Side-chain preferences of a nanobody designed against a GntR family regulator

The target was a GntR family transcriptional regulator from Lachnospiraceae.

Target sequence: MLIEIDYRDKRPLYEQISGKIEELILCGVISADEALPSVRSLAMDLSINPNTIQKAYDALEQRGLCYSVTGRGRFAASADEVLPAKKREILDELDAVVDKAAKIGMTSAELIDRVSKKMTT

Starting nanobody, numbered sequentially along the chain: EVQLLESGGGEVQPGGSLRLSCAASGFTFSDYSFSWYRQAPGKQREWVSHITLNGNTVYAESVKGRFTISRDNAKNTLYLQMSSLRAEDTAVYYCARILQLLTGEVDVWGQGTLVTVKP

Here is the predicted structure of the unmutated complex.
């Protein structure tokens, strides 16, 4: 299966599923406006409760990664439309980490050095 | 008749390389997306890599950085370049014409080619 569930991962199953679909949309393997499989089809293939798939799809739609068309199903959004919001989300997480670091006296020089090393490795 | 025929399998030492080919016939190759799958002895068949009709690729984590999927639409041929091979890569490798990527629905399977990585 392309979507692999890691039962050791502490995240809910629906977050694992929505995250894998998001990755495929953002990298272009799932094209803009491509139909997603039905909740029942995907639940059957993954051997997962359909409510979990429904929740994964609802999470994707709430975040703008897919859209619904009445009577037709759900469709992938364009990566170009969602990347700016995803980048902002990542920067918000970074801000939270920086705030925590500052509270225990870590310096900006320390943080910049770590970021530089991580991105070049 | 719609057919996919794999070739290029064989025995190789750990760290070695092989290139698998999948010759397609009986349909318009450029209209379809394809995957490679593999099945190790006593294990379930597992997905390895996928290539879209536009050339976008995705890989299983276990093969990222070591395997490269490609296609040549002029030759109606799908390829899997395998490098840095390990014992756990020993399997029968299948090419597949993909109907739905997320569900893993395949409408045409090849017959498979055996890759053996000696311990």
């Amino acid at each position: 299966m392309l979507i692999e569930i890691d039962y050791r991962d502490k995240r809910p199953l629906y977050e694992q599923i929505s995250g894998k679909i998001e990755e495929l949309i953002l990298c272009g393997v799932i094209s803009a406006d491509e139909a997603l499989p039905s909740v029942r089809s995907l639940a059957m293939d993954l051997s997962i409760n359909p409510n979990t798939i429904q929740k994964a799809y609802d999470a994707l739609e709430q975040r703008g990664l897919c859209y619904s068309v009445t009577g037709r199903g759900r469709f992938a959004a364009s990566a170009d439309e969602v990347l700016p919001a995803k980048k902002r989300e990542i920067l918000d997480e970074l801000d939270a980490v920086v705030d925590k670091a500052a509270k225990i006296g870590m310096t900006s020089a320390e943080l910049i050095d770590r970021v530089s090393k991580k991105m070049t490795t | 008749e719609v057919q996919l025929l794999e070739s290029g399998g064989g025995e190789v030492q750990p760290g070695g390389s092989l290139r698998l080919s999948c010759a397609a016939s009986g349909f318009t190759f450029s209209d379809y997306s394809f995957s490679w799958y593999r099945q190790a002895p006593g294990k379930q068949r597992e997905w390895v890599s996928h290539i879209t009709l536009n050339g976008n690729t995705v890989y299983a984590e276990s093969v990222k950085g070591r395997f490269t999927i490609s296609r040549d639409n002029a030759k109606n041929t799908l390829y899997l370049q395998m490098s840095s091979l390990r014992a756990e890569d020993t399997a029968v490798y299948y090419c597949a014409r993909i109907l739905q990527l997320l569900t893993g629905e395949v409408d045409v399977w090849g017959q498979g080619t055996l890759v053996t990585v000696k311990p």

All structures and binding effects were computed rather than measured, and may be mistaken.

Round 1. The L102V variant, edited in CDR3, looked like a worse predicted binder than the starting design. The binder's Leu102 had rested against a hydrophobic group of target residues, Ile3, Ile21, Ile30 and Pro37. Valine is shorter and may have filled this space less well, although the variant could not be placed reliably on the target.

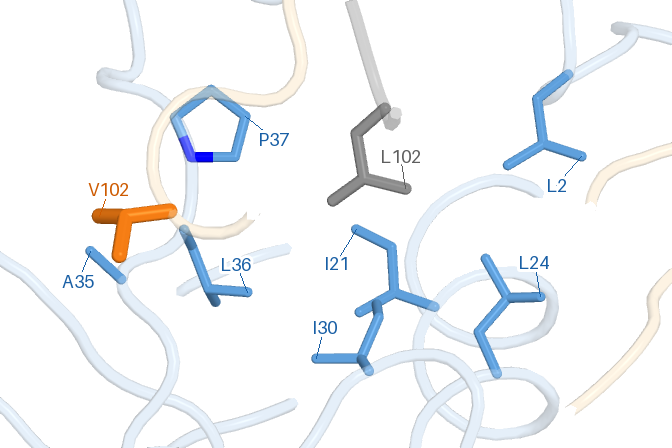
L102V laid onto the earlier design's pose, with the old side chain gray, the new one orange, and target residues including Ile21, Ile30 and Pro37 blue. Here and below, any dashes link polar atoms that lie close in one sampled model; the text counts only contacts that most of the models share.

Round 2. The T103Y mutant, also in CDR3, looked like a step backward in the predictions. Thr103 had lain against the target's Pro37 and the helical residues Leu42 and Asp45. No dependable binding arrangement emerged with tyrosine, whose rigid ring was perhaps too bulky for this site.

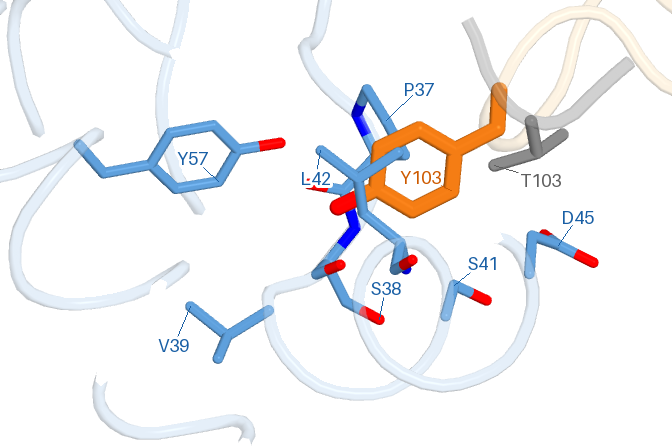
T103Y laid onto the earlier design's pose, near target Pro37, Leu42 and Asp45.

Round 3. When V58W was introduced into CDR2, predicted binding was weakened. The compact Val58 had made nonpolar contact with the target's Leu24 and Val29. Tryptophan retained the hydrophobic character but added considerable volume, which suggested a size limit, although its own contacts remained uncertain.

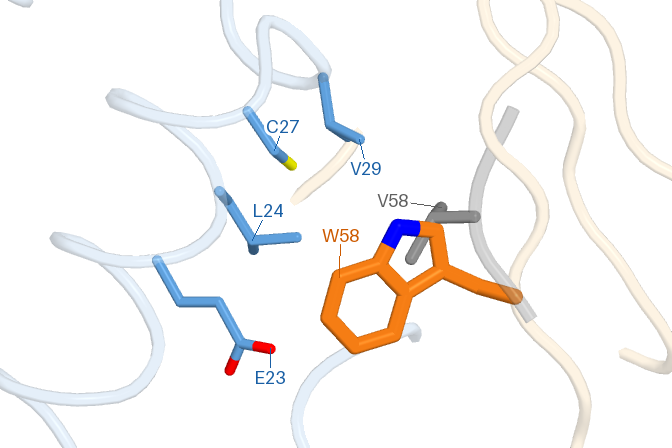
V58W beside target Glu23, Leu24, Cys27 and Val29.

Round 4. The L101R variant was predicted to bind less well than the current lead, still the starting design. Leu101 in CDR3 had leaned on the target's Leu2, as had the binder's framework residue Trp47. The variant had no trustworthy pose, but a charged group would plausibly be a poor partner in this nonpolar cluster.

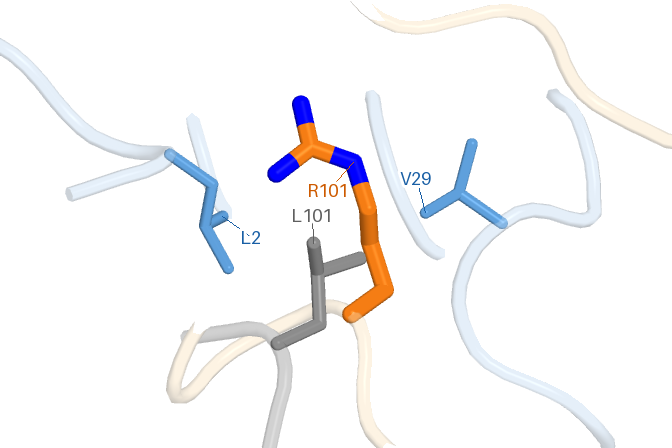
L101R with target Leu2 and Val29.

Round 5. The L53K mutant looked like an improvement in computed binding and became the current lead. Neither leucine nor lysine at this CDR2 position touched the target consistently, so the contacts did not explain the gain. Lysine generally suits an exposed position better than leucine does, but any such contribution here was conjectural.

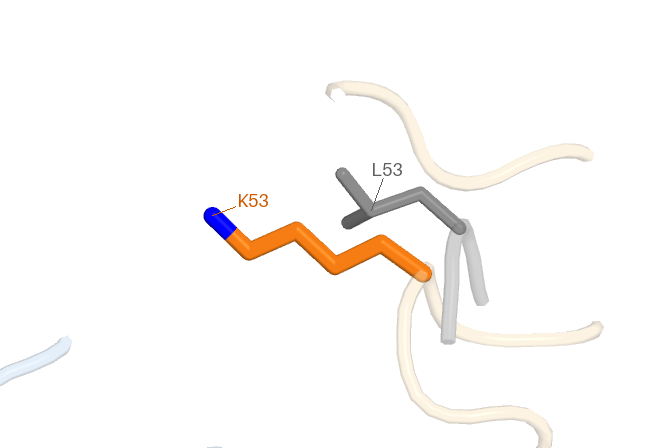
L53K, with no target residue near enough to be drawn.

Round 6. When Q100F was introduced into the current lead, now carrying L53K, predicted binding was greatly weakened. Gln100 in CDR3 had sat against the target's Pro37. Aromatic rings often pair well with proline, yet this variant found no convincing placement, possibly because the site needed a slimmer, more flexible side chain.

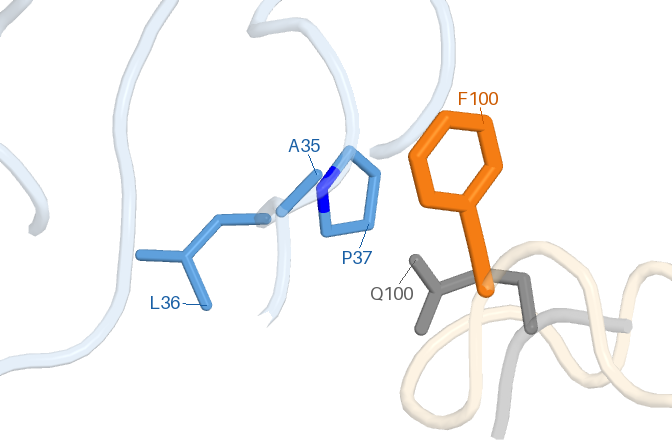
Q100F alongside target Ala35, Leu36 and Pro37.

Round 7. The T52K variant looked like a far worse binder than the current lead in the calculations. Thr52 in CDR2 had touched Val29 in a target loop. The new complex was too uncertain to interpret, but a long, charged side chain may have been difficult to accommodate so close to that loop.

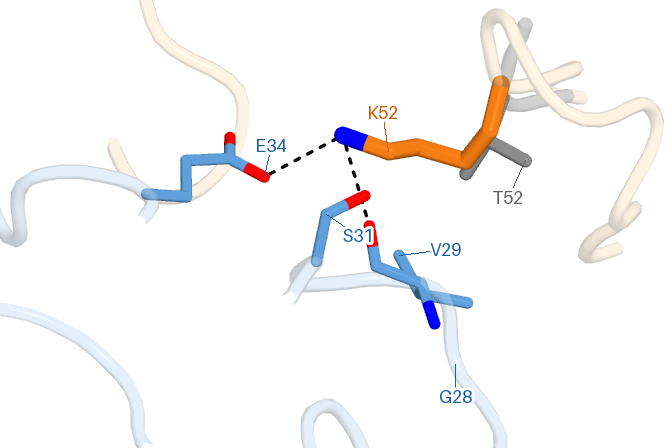
T52K near target Gly28, Val29, Ser31 and Glu34.

Round 8. The L101N mutant appeared to be a large step backward in predicted binding. It replaced the CDR3 leucine that had met the target's Leu2 with a polar amide of similar size, and no reliable pose resulted. Together with L101R, this suggested that position 101 depended on hydrophobic character.

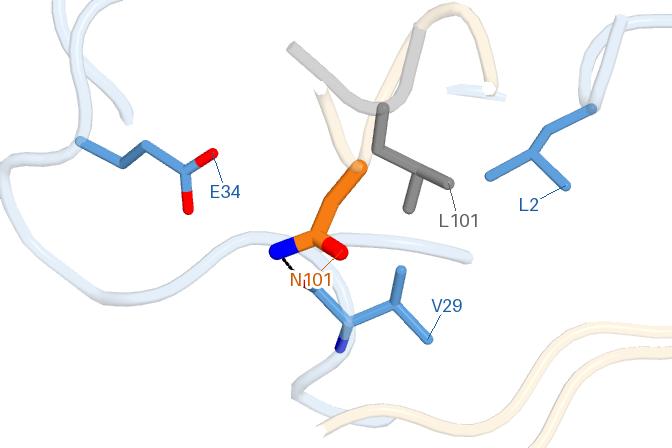
L101N with target Leu2, Val29 and Glu34.

Round 9. When T52N was introduced, predicted binding was greatly improved. Asn52 preserved threonine's contact with the target's Val29 and added hydrogen bonds from CDR2 to the backbone of target Gly28 and Val29. Loops often leave backbone groups available for pairing, and the amide probably had a reach and geometry that threonine and lysine lacked. This variant, carrying L53K and T52N, became the current lead.

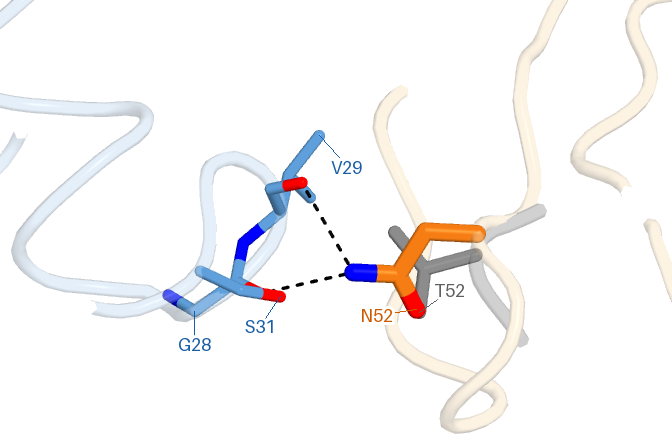
T52N beside target Gly28, Val29 and Ser31.

Round 10. The Q100K variant looked like a worse predicted binder than the current lead. Position 100 exchanged its contact with target Pro37 for a salt bridge to Asp45. Elsewhere, the binder's Lys64 formed a salt bridge with target Glu23, Leu101 reached target Val29, and Leu102 made a main-chain hydrogen bond with target Ile3. However, Leu102 lost target Ile30, and Thr103 lost target Pro37 and Leu42. The new interactions apparently did not compensate for the packing that CDR3 gave up.

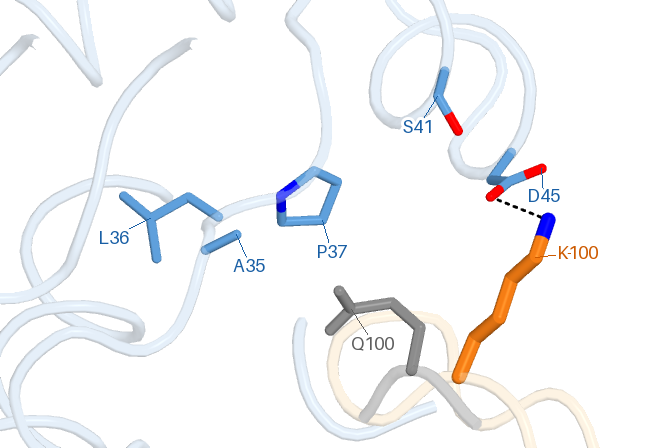
Q100K with target Pro37, Ser41 and Asp45.

Round 11. The Q100T mutant looked like a major setback in the predictions. Unlike glutamine, which had reached the target's Pro37, threonine made no lasting contact, and the binder's Thr103 also parted from target Leu42. Across the substitutions at position 100, glutamine's combination of length, flexibility and neutrality seemed the best match.

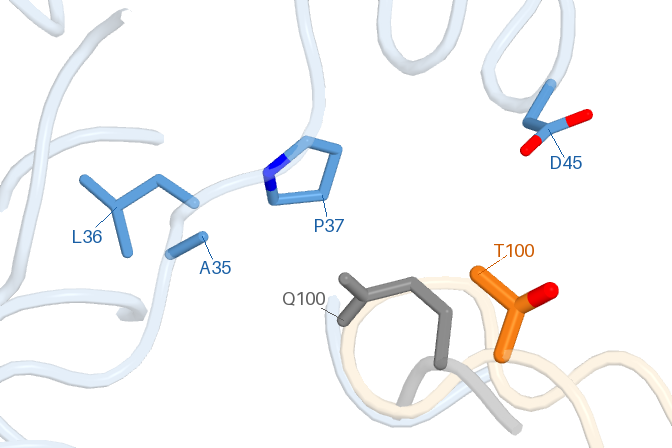
Q100T near target Ala35, Leu36, Pro37 and Asp45.

Round 12. When T103K was introduced, computed binding was left essentially unchanged, and the edit was not retained. Lys103 still lay against the target's Pro37 and Asp45, adding a salt bridge to the latter and a hydrogen bond to Ser41, but it lacked threonine's contact with Leu42. That loss, with the cost of removing water from charged groups, may have offset the polar gains.

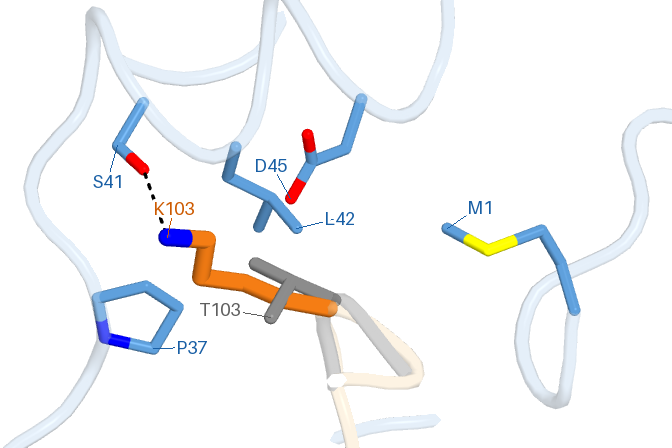
T103K beside target Pro37, Ser41, Leu42 and Asp45.

Round 13. The N56G variant was modelled as a worse binder than the current lead. Asn56 in CDR2 had hydrogen-bonded to the backbone of target Gly28 and rested against both Gly28 and Val29, whereas glycine only grazed them. Removing the side chain presumably loosened the hold on this target loop and may also have made CDR2 more mobile.

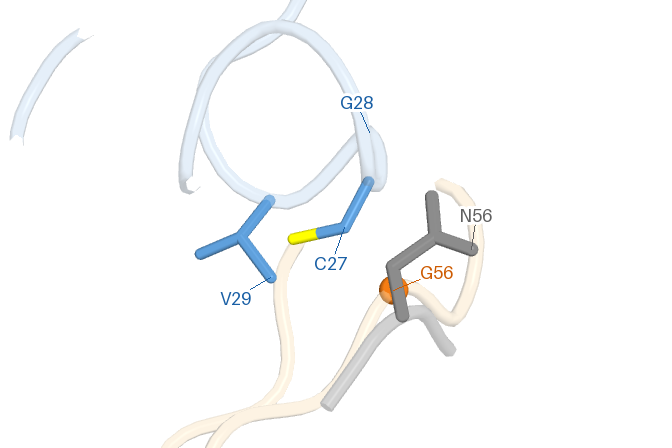
N56G with target Cys27, Gly28 and Val29.

Round 14. The L102V mutant, now made alongside L53K and T52N, looked like a large step backward in predicted binding. Valine kept contact with the target's Ile3 and Pro37 and picked up Leu42, but no longer reached Ile21 or Ile30. The binder's Leu101 gained target Val29, while Thr103 lost target Leu42. Leucine's extra length therefore seemed important for spanning the hydrophobic site.

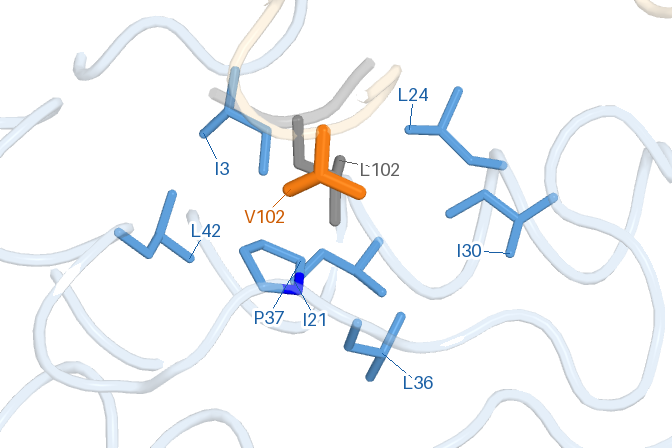
L102V among target Ile3, Ile21, Ile30, Pro37 and Leu42.

Round 15. When L102F was introduced, modelled binding was sharply weakened. Phenylalanine retained the target's Ile3, Ile30 and Pro37 and added Leu36, but missed Ile21. The binder's Leu101 gained target Val29 and Ile30, and Lys64 formed a salt bridge with target Glu23. Against this, the binder's Gln100 and Thr103 both left target Pro37, and Thr103 also left target Leu42. The ring probably displaced its CDR3 neighbours, implying that hydrophobicity was insufficient without a matching shape.

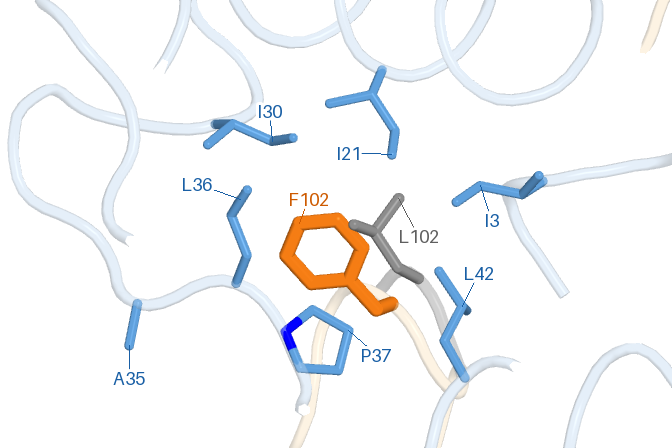
L102F among target Ile3, Ile21, Ile30, Leu36 and Pro37.

Round 16. The V58W variant, rebuilt on the current lead, looked like a far worse binder in the predictions. Tryptophan kept valine's contacts with the target's Leu24 and Val29 and spread onto Leu2, Glu23 and Cys27. These broader contacts did not themselves explain the decline, though the large ring may have crowded the interface.

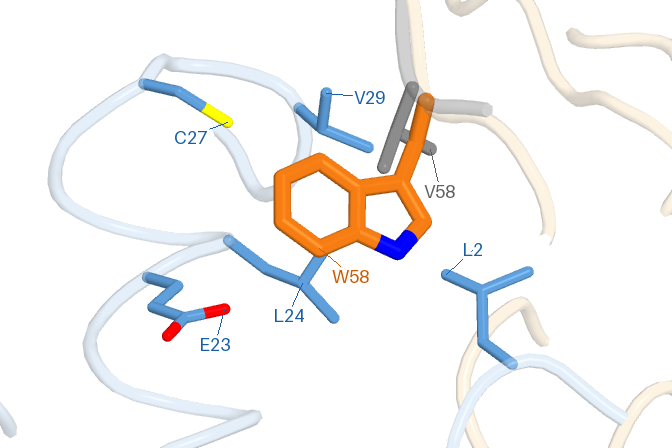
V58W with target Leu2, Glu23, Leu24, Cys27 and Val29.

The best design overall was that of round 9, which carried T52N and L53K and was predicted to bind far better than the starting nanobody. Its interface was modelled with moderate confidence.

Final sequence: EVQLLESGGGEVQPGGSLRLSCAASGFTFSDYSFSWYRQAPGKQREWVSHINKNGNTVYAESVKGRFTISRDNAKNTLYLQMSSLRAEDTAVYYCARILQLLTGEVDVWGQGTLVTVKP

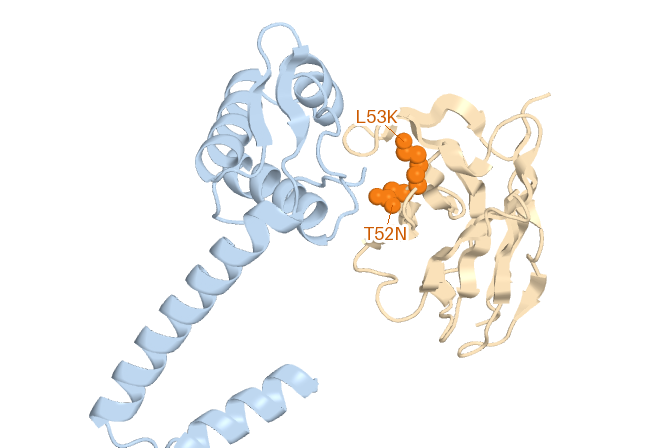
The whole final complex, with the target pale blue, the binder pale orange, and the side chains changed by T52N and L53K as orange spheres.

Taken together, the predictions favored a binder that combined closely fitted packing in CDR3 with backbone recognition in CDR2. In CDR3, they preferred leucine at position 102 against the target's Ile3, Ile21, Ile30 and Pro37, a hydrophobic residue at 101 against target Leu2, and glutamine at 100 against target Pro37. Position 103 accepted threonine or lysine. In CDR2, they favored asparagines at 52 and 56 to bond with the backbone of the target's Gly28–Val29 loop, a compact valine at 58, and lysine over leucine at 53, which made no steady contact. The binder's Asn54 also hydrogen-bonded to target Ser31 and its Trp47 touched target Leu2, but neither was varied.

The predictions argued against the aromatic replacements tried at binder positions 58, 100, 102 and 103, shorter side chains at 56, 100 and 102, polar or charged residues at 101, and lysine at 52 or 100. They favored preserving the CDR3 packing over adding salt bridges or wider contact at its expense.